# Shaping a minibinder against a DUF3253 protein

The target, a DUF3253 domain-containing protein: MSGMSQTDDLESAILRLAAERGAGRTICPSEAARAIGGDHPDGWGPLMQPIRRIAVRLMKEGRIIITRKGRPVDPDDFRGVYRLSLPSSE

The starting design, a 90-residue minibinder: QPPLPPGLALSIFKRIFPDIYEQAQKHYPKELEQLKNATLEQAGELMAILGEIDGVFDPKTGRFVSKDDPEERRDEQNMFNAFLQVVAEQ

A model of the two together, with the target as the first chain:
Amino acid sequence: MSGMSQTDDLESAILRLAAERGAGRTICPSEAARAIGGDHPDGWGPLMQPIRRIAVRLMKEGRIIITRKGRPVDPDDFRGVYRLSLPSSE
Amino acid sequence: QPPLPPGLALSIFKRIFPDIYEQAQKHYPKELEQLKNATLEQAGELMAILGEIDGVFDPKTGRFVSKDDPEERRDEQNMFNAFLQVVAEQ
Repeated sequence: MSGMSQTDDLESAILRLAAERGAGRTICPSEAARAIGGDHPDGWGPLMQPIRRIAVRLMKEGRIIITRKGRPVDPDDFRGVYRLSLPSSE
Repeated sequence: QPPLPPGLALSIFKRIFPDIYEQAQKHYPKELEQLKNATLEQAGELMAILGEIDGVFDPKTGRFVSKDDPEERRDEQNMFNAFLQVVAEQ
């Protein structure tokens, strides 16, 4: 069996869901968590922590934007509820 | 409303919102301490602070009330509803 990890599954879910939502719109990171961990909070909630780390890496790579209240965050220093979107110009 | 069992609200919050919990240890240590002995109503008000939610918590309905922004209202309601679901299952 290959070395596919939960990290790879979570990253794929983030990118696919953001793409399905479309440019100029956002997703909640819990949408990616639910896609992998199911609808019960005990399944998806713990995934929010690795999702945050993946989102930060993707933002630094220019592949995702993390926003709060409609504005991009500092990926090294943000807190609270956030949303994810694709970069508008790619 | 009667207090929740000591530590229950905090333990559930840590379990299902570990990403927010990690940031709150730095920025909201007093509010985390208050969760240890919170009533359900107090837990809702504290979660608004911990998640930096722009809504106003309505203790009569157990819901966050925000303006007409449907994404903001959905995120706030989902967070608190997940918490309530796990509390009810304990």

The site has two sides. On the target, a helical stretch presents P41, D42, W44, P46, M48, Q49 and R52, while loops and a strand supply a positively charged patch with R68, K69, R79 and R83, alongside V81.

Every structure and binding outcome here is a model's prediction, with no experiment behind it. Each mutant is built on the best design so far, the incumbent, and compared with it. Mutations are always in the binder.

## The loop after helix 2, and helices 4 and 5

Q: Loop residue Y28 only grazes target R79. Would Y28N bind better or worse than the incumbent?

A: Neither; predicted binding is about the same. N28 hydrogen-bonds to target R79, but the binder's H27 loses its own bond to that arginine, so the two changes may cancel.

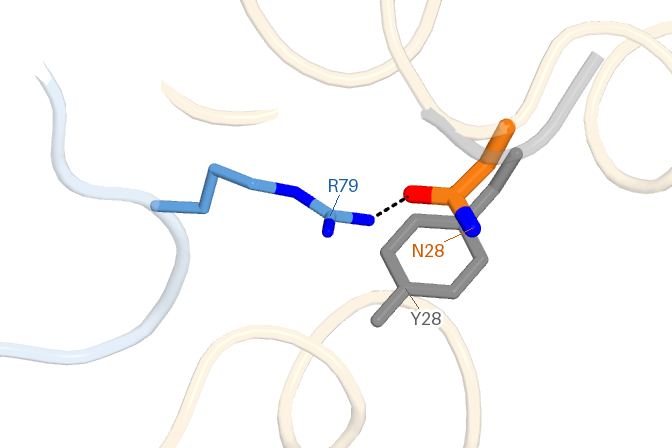
Y28N beside target R79, with the old side chain in gray, the new one in orange and target residues in blue. Dashes in these pictures mark polar contacts in a single prediction; the description keeps to bonds found in a majority of the models.

Q: G51 in helix 4 makes a backbone hydrogen bond with target V81, and E89 in helix 5 bonds to and rests against target H40. Is G51E with E89P an improvement?

A: No, a large predicted regression. The model cannot place this mutant with confidence. Glutamate may crowd a close backbone approach, and proline may disturb the helix end, but their effects cannot be separated.

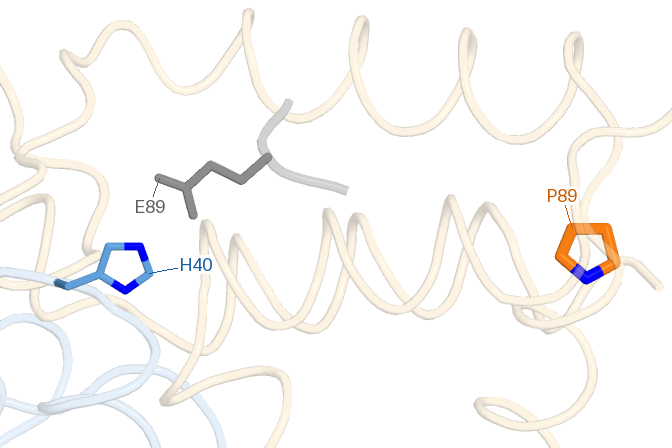
E89P near target H40, with the mutant laid onto the earlier design's pose.

Q: L50 in helix 4 has no consistent contact with the target. How does L50F alter the interaction?

A: The modelled interaction is enhanced, and L50F joins the incumbent. F50 only brushes target G80; meanwhile binder I16 gains contact with target D42, and binder P18 leaves target G45. The larger ring may adjust the binder's own packing, though these contacts hardly explain the gain.

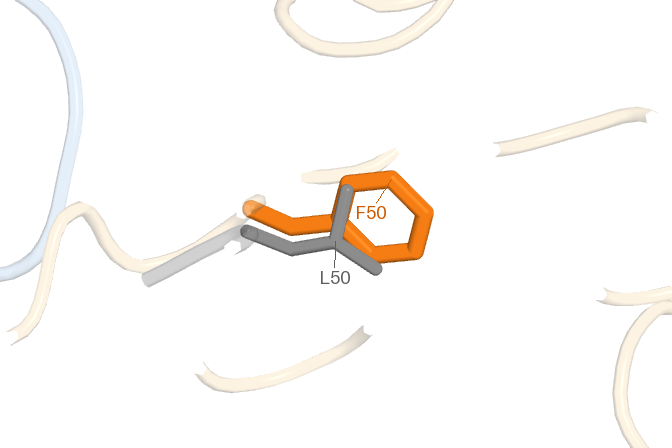
L50F, with no target residue close enough to be drawn.

## Facing target D42, R83 and Q49

Q: R15 in helix 1 forms a salt bridge with target D42, and F17 in the next loop lies against target W44. Is R15M with F17L a better or worse binder?

A: Far worse in the prediction, with no reliable docked structure. The pair removes both a charge and an aromatic ring, and either loss could matter.

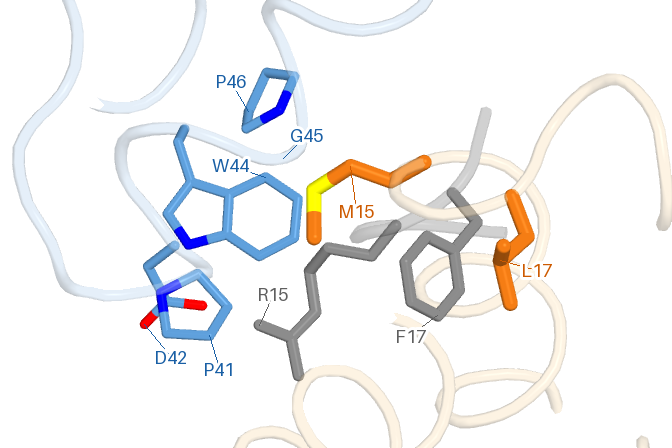
R15M and F17L by target P41, D42, W44, G45 and P46.

Q: Does R15Q, changing just that partner of target D42, improve binding?

A: No; computed binding is neither better nor worse. Q15 hydrogen-bonds to target D42, and several packing contacts shuffle elsewhere. A polar partner seems sufficient here. The previous loss may therefore reflect nonpolar methionine, the missing phenylalanine, or both.

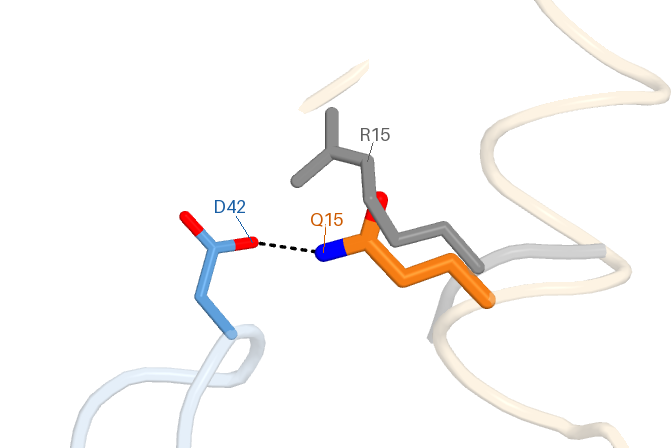
R15Q beside target D42.

Q: R74 in helix 5 sits near target R83, positive against positive. What does R74P do to the interaction?

A: The predicted interaction is greatly diminished. P74 makes no lasting contact, binder E71 loses its salt bridge to target R83, and binder E72 loses its bond to the backbone of target K69. Proline lacks the amide hydrogen a helix needs, so distortion probably outweighs any relief from repulsion.

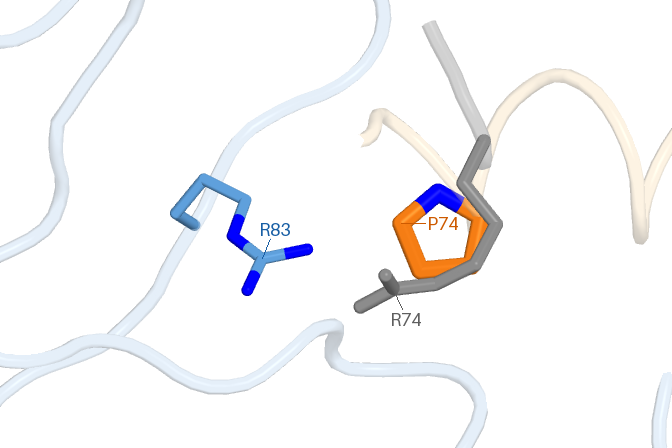
R74P near target R83.

Q: E22 in helix 2 hydrogen-bonds to target Q49. Would E22K bind better or worse?

A: Worse; predicted binding drops. K22 still touches target Q49, but the hydrogen bond is gone. Lysine cannot accept a bond as glutamate does, and its charge may be unwelcome with target R52 in the vicinity.

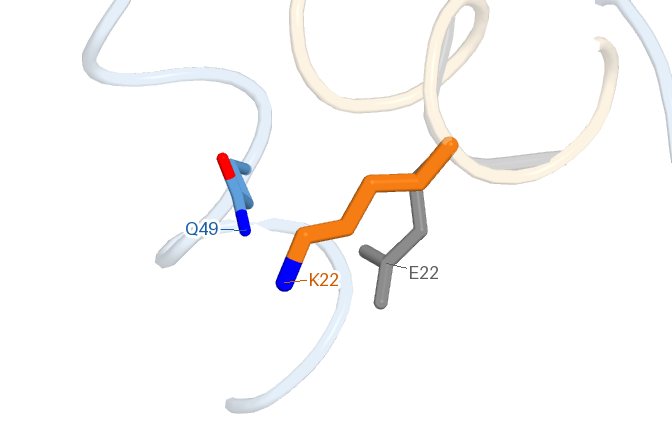
E22K beside target Q49.

Q: Also in helix 2, P18 nestles against target P46 and Q49, and Q23 against target R52. Is P18A with Q23L an improvement?

A: No, a predicted regression. A18 keeps target Q49 but loses P46, while L23 reaches target R52 and R79. Binder I16 and E72 also lose contacts. The smaller residue at 18 may be the cost, though this pair cannot establish that.

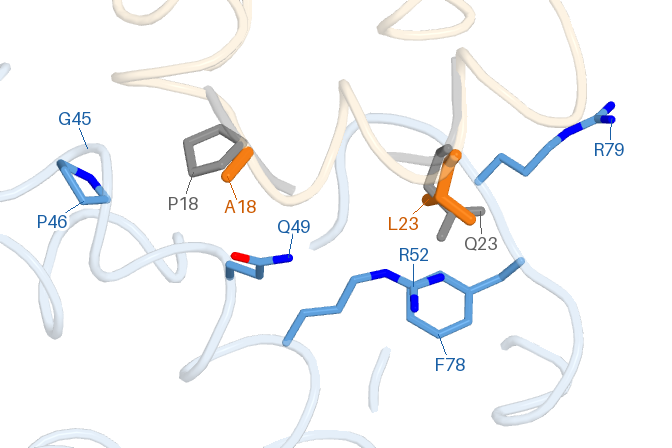
P18A and Q23L among target G45, P46, Q49, R52, F78 and R79.

## Across helices 2, 4 and 5

Q: Binder G44 in helix 4 makes no regular target contact, and binder M79 in helix 5 just skims target V81. How does G44A with M79Q change the interaction?

A: It is enhanced in the model, and both mutations join L50F in the incumbent. The contacts are essentially unchanged and offer no explanation. Alanine generally stabilizes helices better than glycine, but neither mutation can be credited alone.

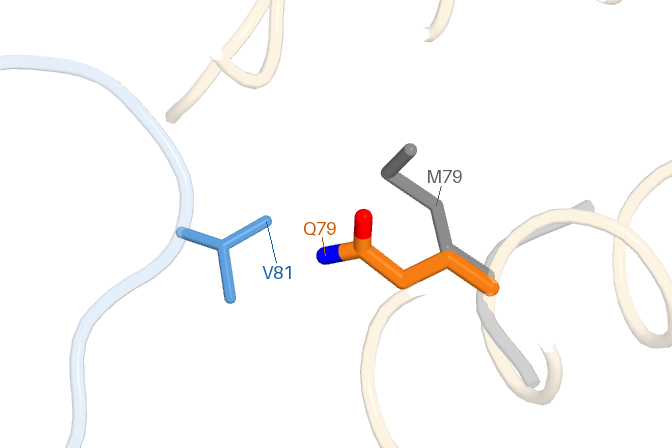
M79Q near target V81.

Q: P18 lies on target P46 and Q49, and E22 bonds to target Q49. Would P18F with E22R bind better or worse?

A: Much worse, by the prediction. F18 touches only target Q49, which R22 scarcely reaches. Farther off, binder E71 and E89 lose contacts with target T26 and H40, though binder E72 gains target R83. Both mutations echo earlier losses, giving up the P46 contact and the Q49 bond, so either could contribute.

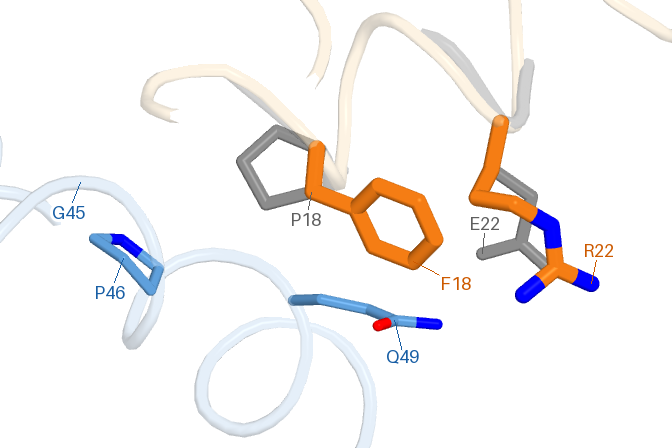
P18F and E22R by target G45, P46 and Q49.

Q: Binder N81 in helix 5 has no steady partner on the target. Does N81D improve binding?

A: No; modelled binding stays about level. D81 finds no partner either, and binder E52 loses a bond to the backbone of target K69 at little apparent cost. The added charge probably sits too far out to matter.

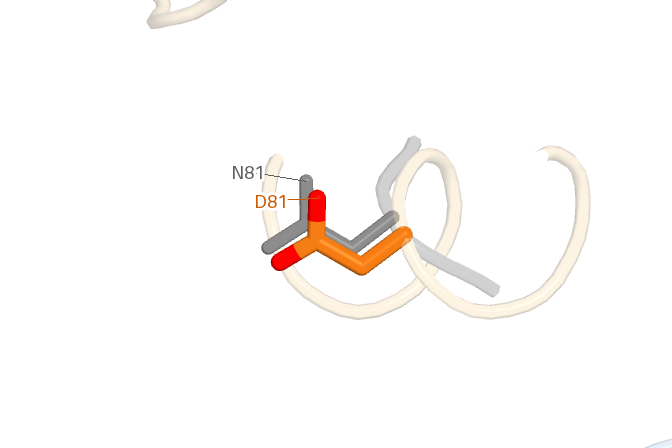
N81D, with no target residue close enough to be drawn.

Q: D19 in helix 2 sits against target M48 and Q49. How does D19M affect the interaction?

A: It is sharply diminished in the prediction, and the complex has no dependable pose. Methionine might seem a natural neighbor for target M48, but this spot may need a short side chain, or a negative one near target R52.

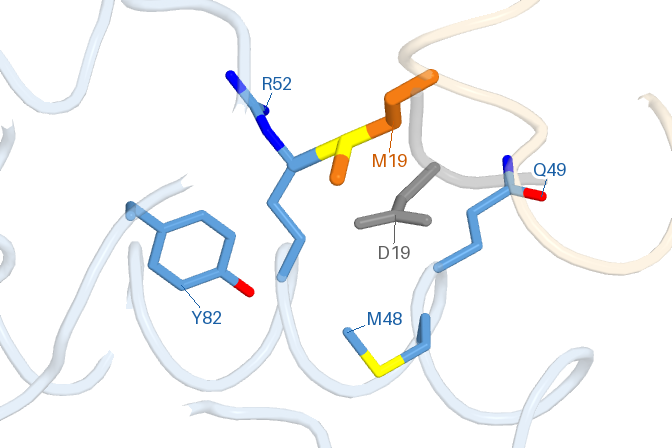
D19M among target M48, Q49, R52 and Y82.

Q: D75 in helix 5 touches target C28 and V81 and forms a salt bridge with target R83. Is D75M a better or worse binder?

A: Worse; computed binding falls. M75 keeps the packing and adds target P29, but the bridge disappears, as does one between binder D68 and target K69. Extra hydrophobic contact apparently cannot repay the lost charge pairing.

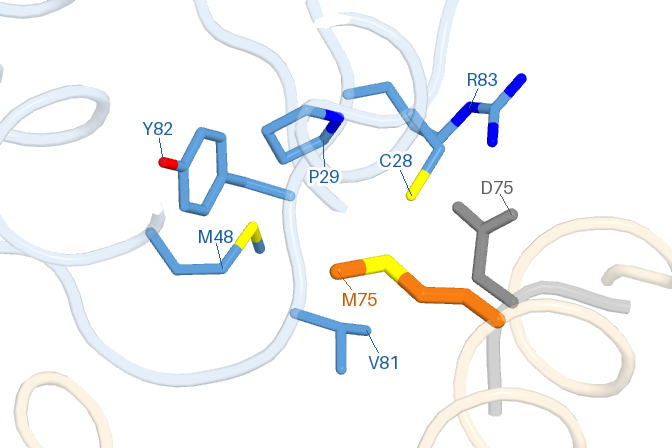
D75M among target C28, P29, M48, V81, Y82 and R83.

## The target's K69 loop, P46 and V81

Q: Binder D68, in a loop, forms a salt bridge with target K69, while E72 in helix 5 leans on that lysine and bonds to its backbone. Is D68E with E72N an improvement?

A: No, a severe predicted regression, with no trustworthy placement on the target. One acid gets longer and the other becomes shorter and neutral. The hold on target K69 may depend on precise reach and charge, though either mutation could be responsible.

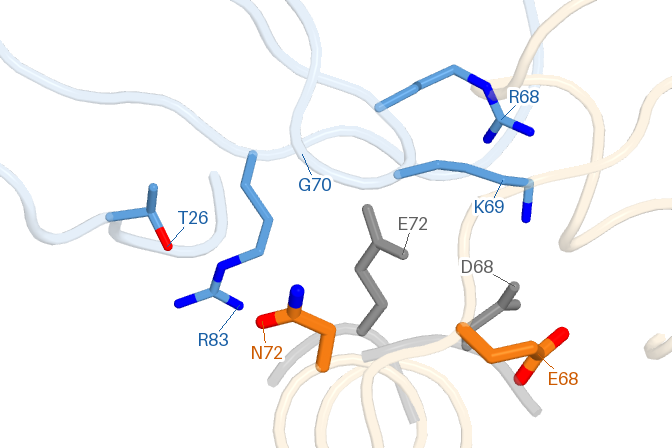
D68E and E72N by target T26, R68, K69, G70 and R83, with the mutant laid onto the earlier design's pose.

Q: P18 still rests on target P46 and Q49. What does P18A do on its own?

A: The modelled interaction is greatly diminished. A18 loses target P46, and although binder D19 gains target R52, contacts with target W44, K69 and T26 vanish. Proline's compact, rigid ring probably helps seat the whole binder, since neither alanine nor phenylalanine keeps the P46 contact. The milder loss alongside Q23L came on a different incumbent, so a rescue by leucine is uncertain.

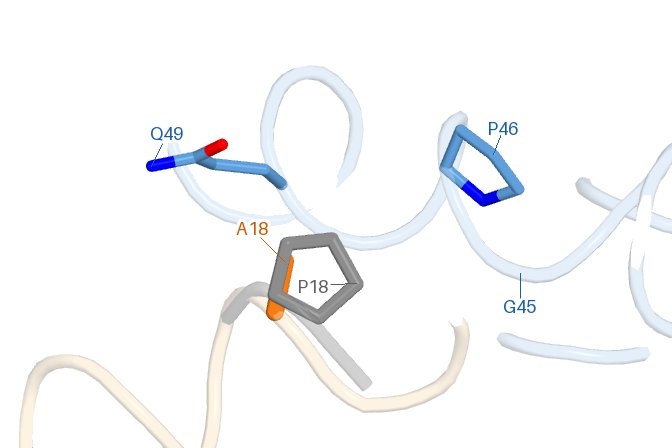
P18A beside target G45, P46 and Q49.

Q: Loop residue D54 makes only glancing contact with target K69. Would D54R bind better or worse?

A: Far worse; the prediction no longer settles on a confident complex. A long positive side chain near target R68 and K69 plausibly brings repulsion and crowding. Even a lightly touching residue can be sensitive to its replacement.

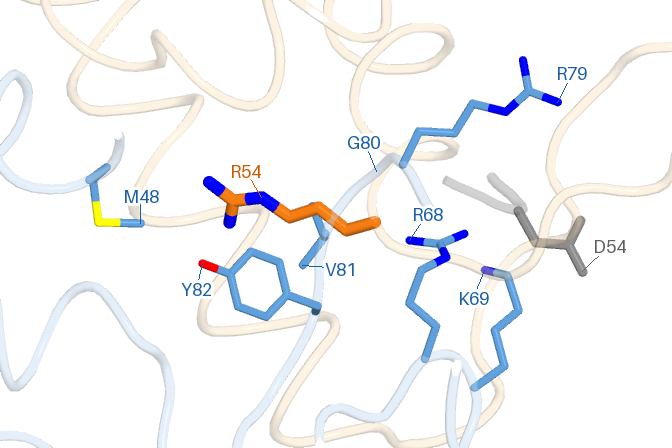
D54R near target R68, K69, R79 and V81, with the mutant laid onto the earlier design's pose.

Q: Binder E52, in the same loop, forms a salt bridge with target R79 and backbone hydrogen bonds with target R68 and K69. Does Y52's ring, in E52Y, improve binding?

A: No, a large computed regression. Y52 holds no steady contact, and neighboring G51 loses its bond to target R68, though binder E72 gains target R83. A bulky neutral ring seems a poor substitute for a carboxylate in this basic patch.

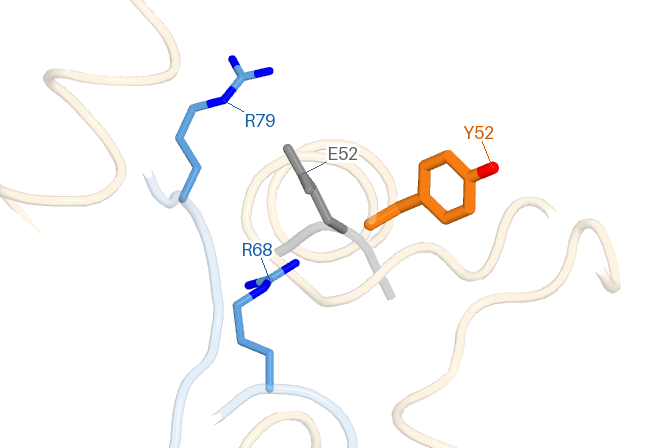
E52Y by target R68 and R79.

Q: E76 in helix 5 only brushes target V81. How does E76L alter the interaction?

A: The predicted interaction is enhanced, and E76L is kept. L76 has no steady target contact; binder E72 gains packing on target R83, and binder E52 loses its bond to target K69. That same gain appears in losing mutants, so it explains little. Leucine may instead steady this acid-rich helix.

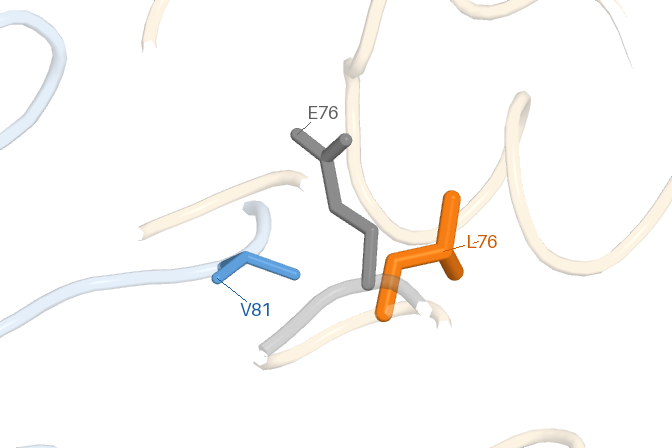
E76L near target V81.

## What this target wants

The best design overall carries G44A, L50F, E76L and M79Q: QPPLPPGLALSIFKRIFPDIYEQAQKHYPKELEQLKNATLEQAAELMAIFGEIDGVFDPKTGRFVSKDDPEERRDLQNQFNAFLQVVAEQ

It is predicted to bind far better than the start, with a confidently modelled interface.

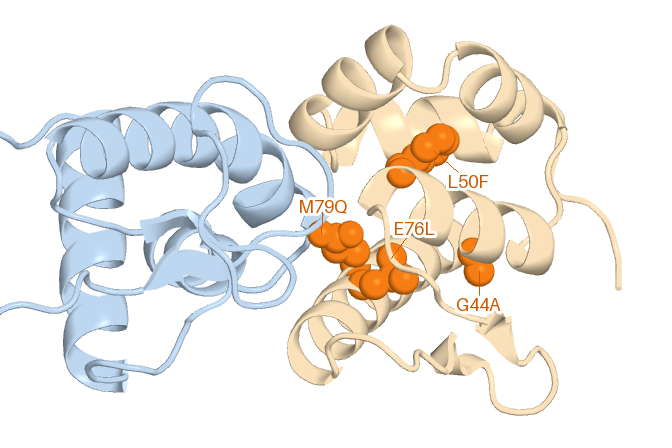
The final complex, with the target pale blue, the binder pale orange and side chains that differ from the start as orange spheres.

Against the target's basic patch, the predictions favor acids: binder E52 for target R79, binder D68 and E72 for target K69, and binder E71 and D75 for target R83. Binder G51 lies backbone to backbone with target V81, where staying small looks prudent.

On the helical side, they favor proline at binder position 18, aspartate at 19, glutamate at 22, and a polar partner for target D42 at 15, either arginine or glutamine. Binder I16, F17, A82 and V86 provide nonpolar cover for target P41 and W44, although none is tested alone.

The predictions disfavor positive charge at binder positions 22 and 54, proline within helix 5, and trading interface acids for hydrophobic side chains. All the retained mutations lie in helices 4 and 5, at positions that touch the target little or not at all. The favored approach is to preserve the contacting residues and refine the helices that support them.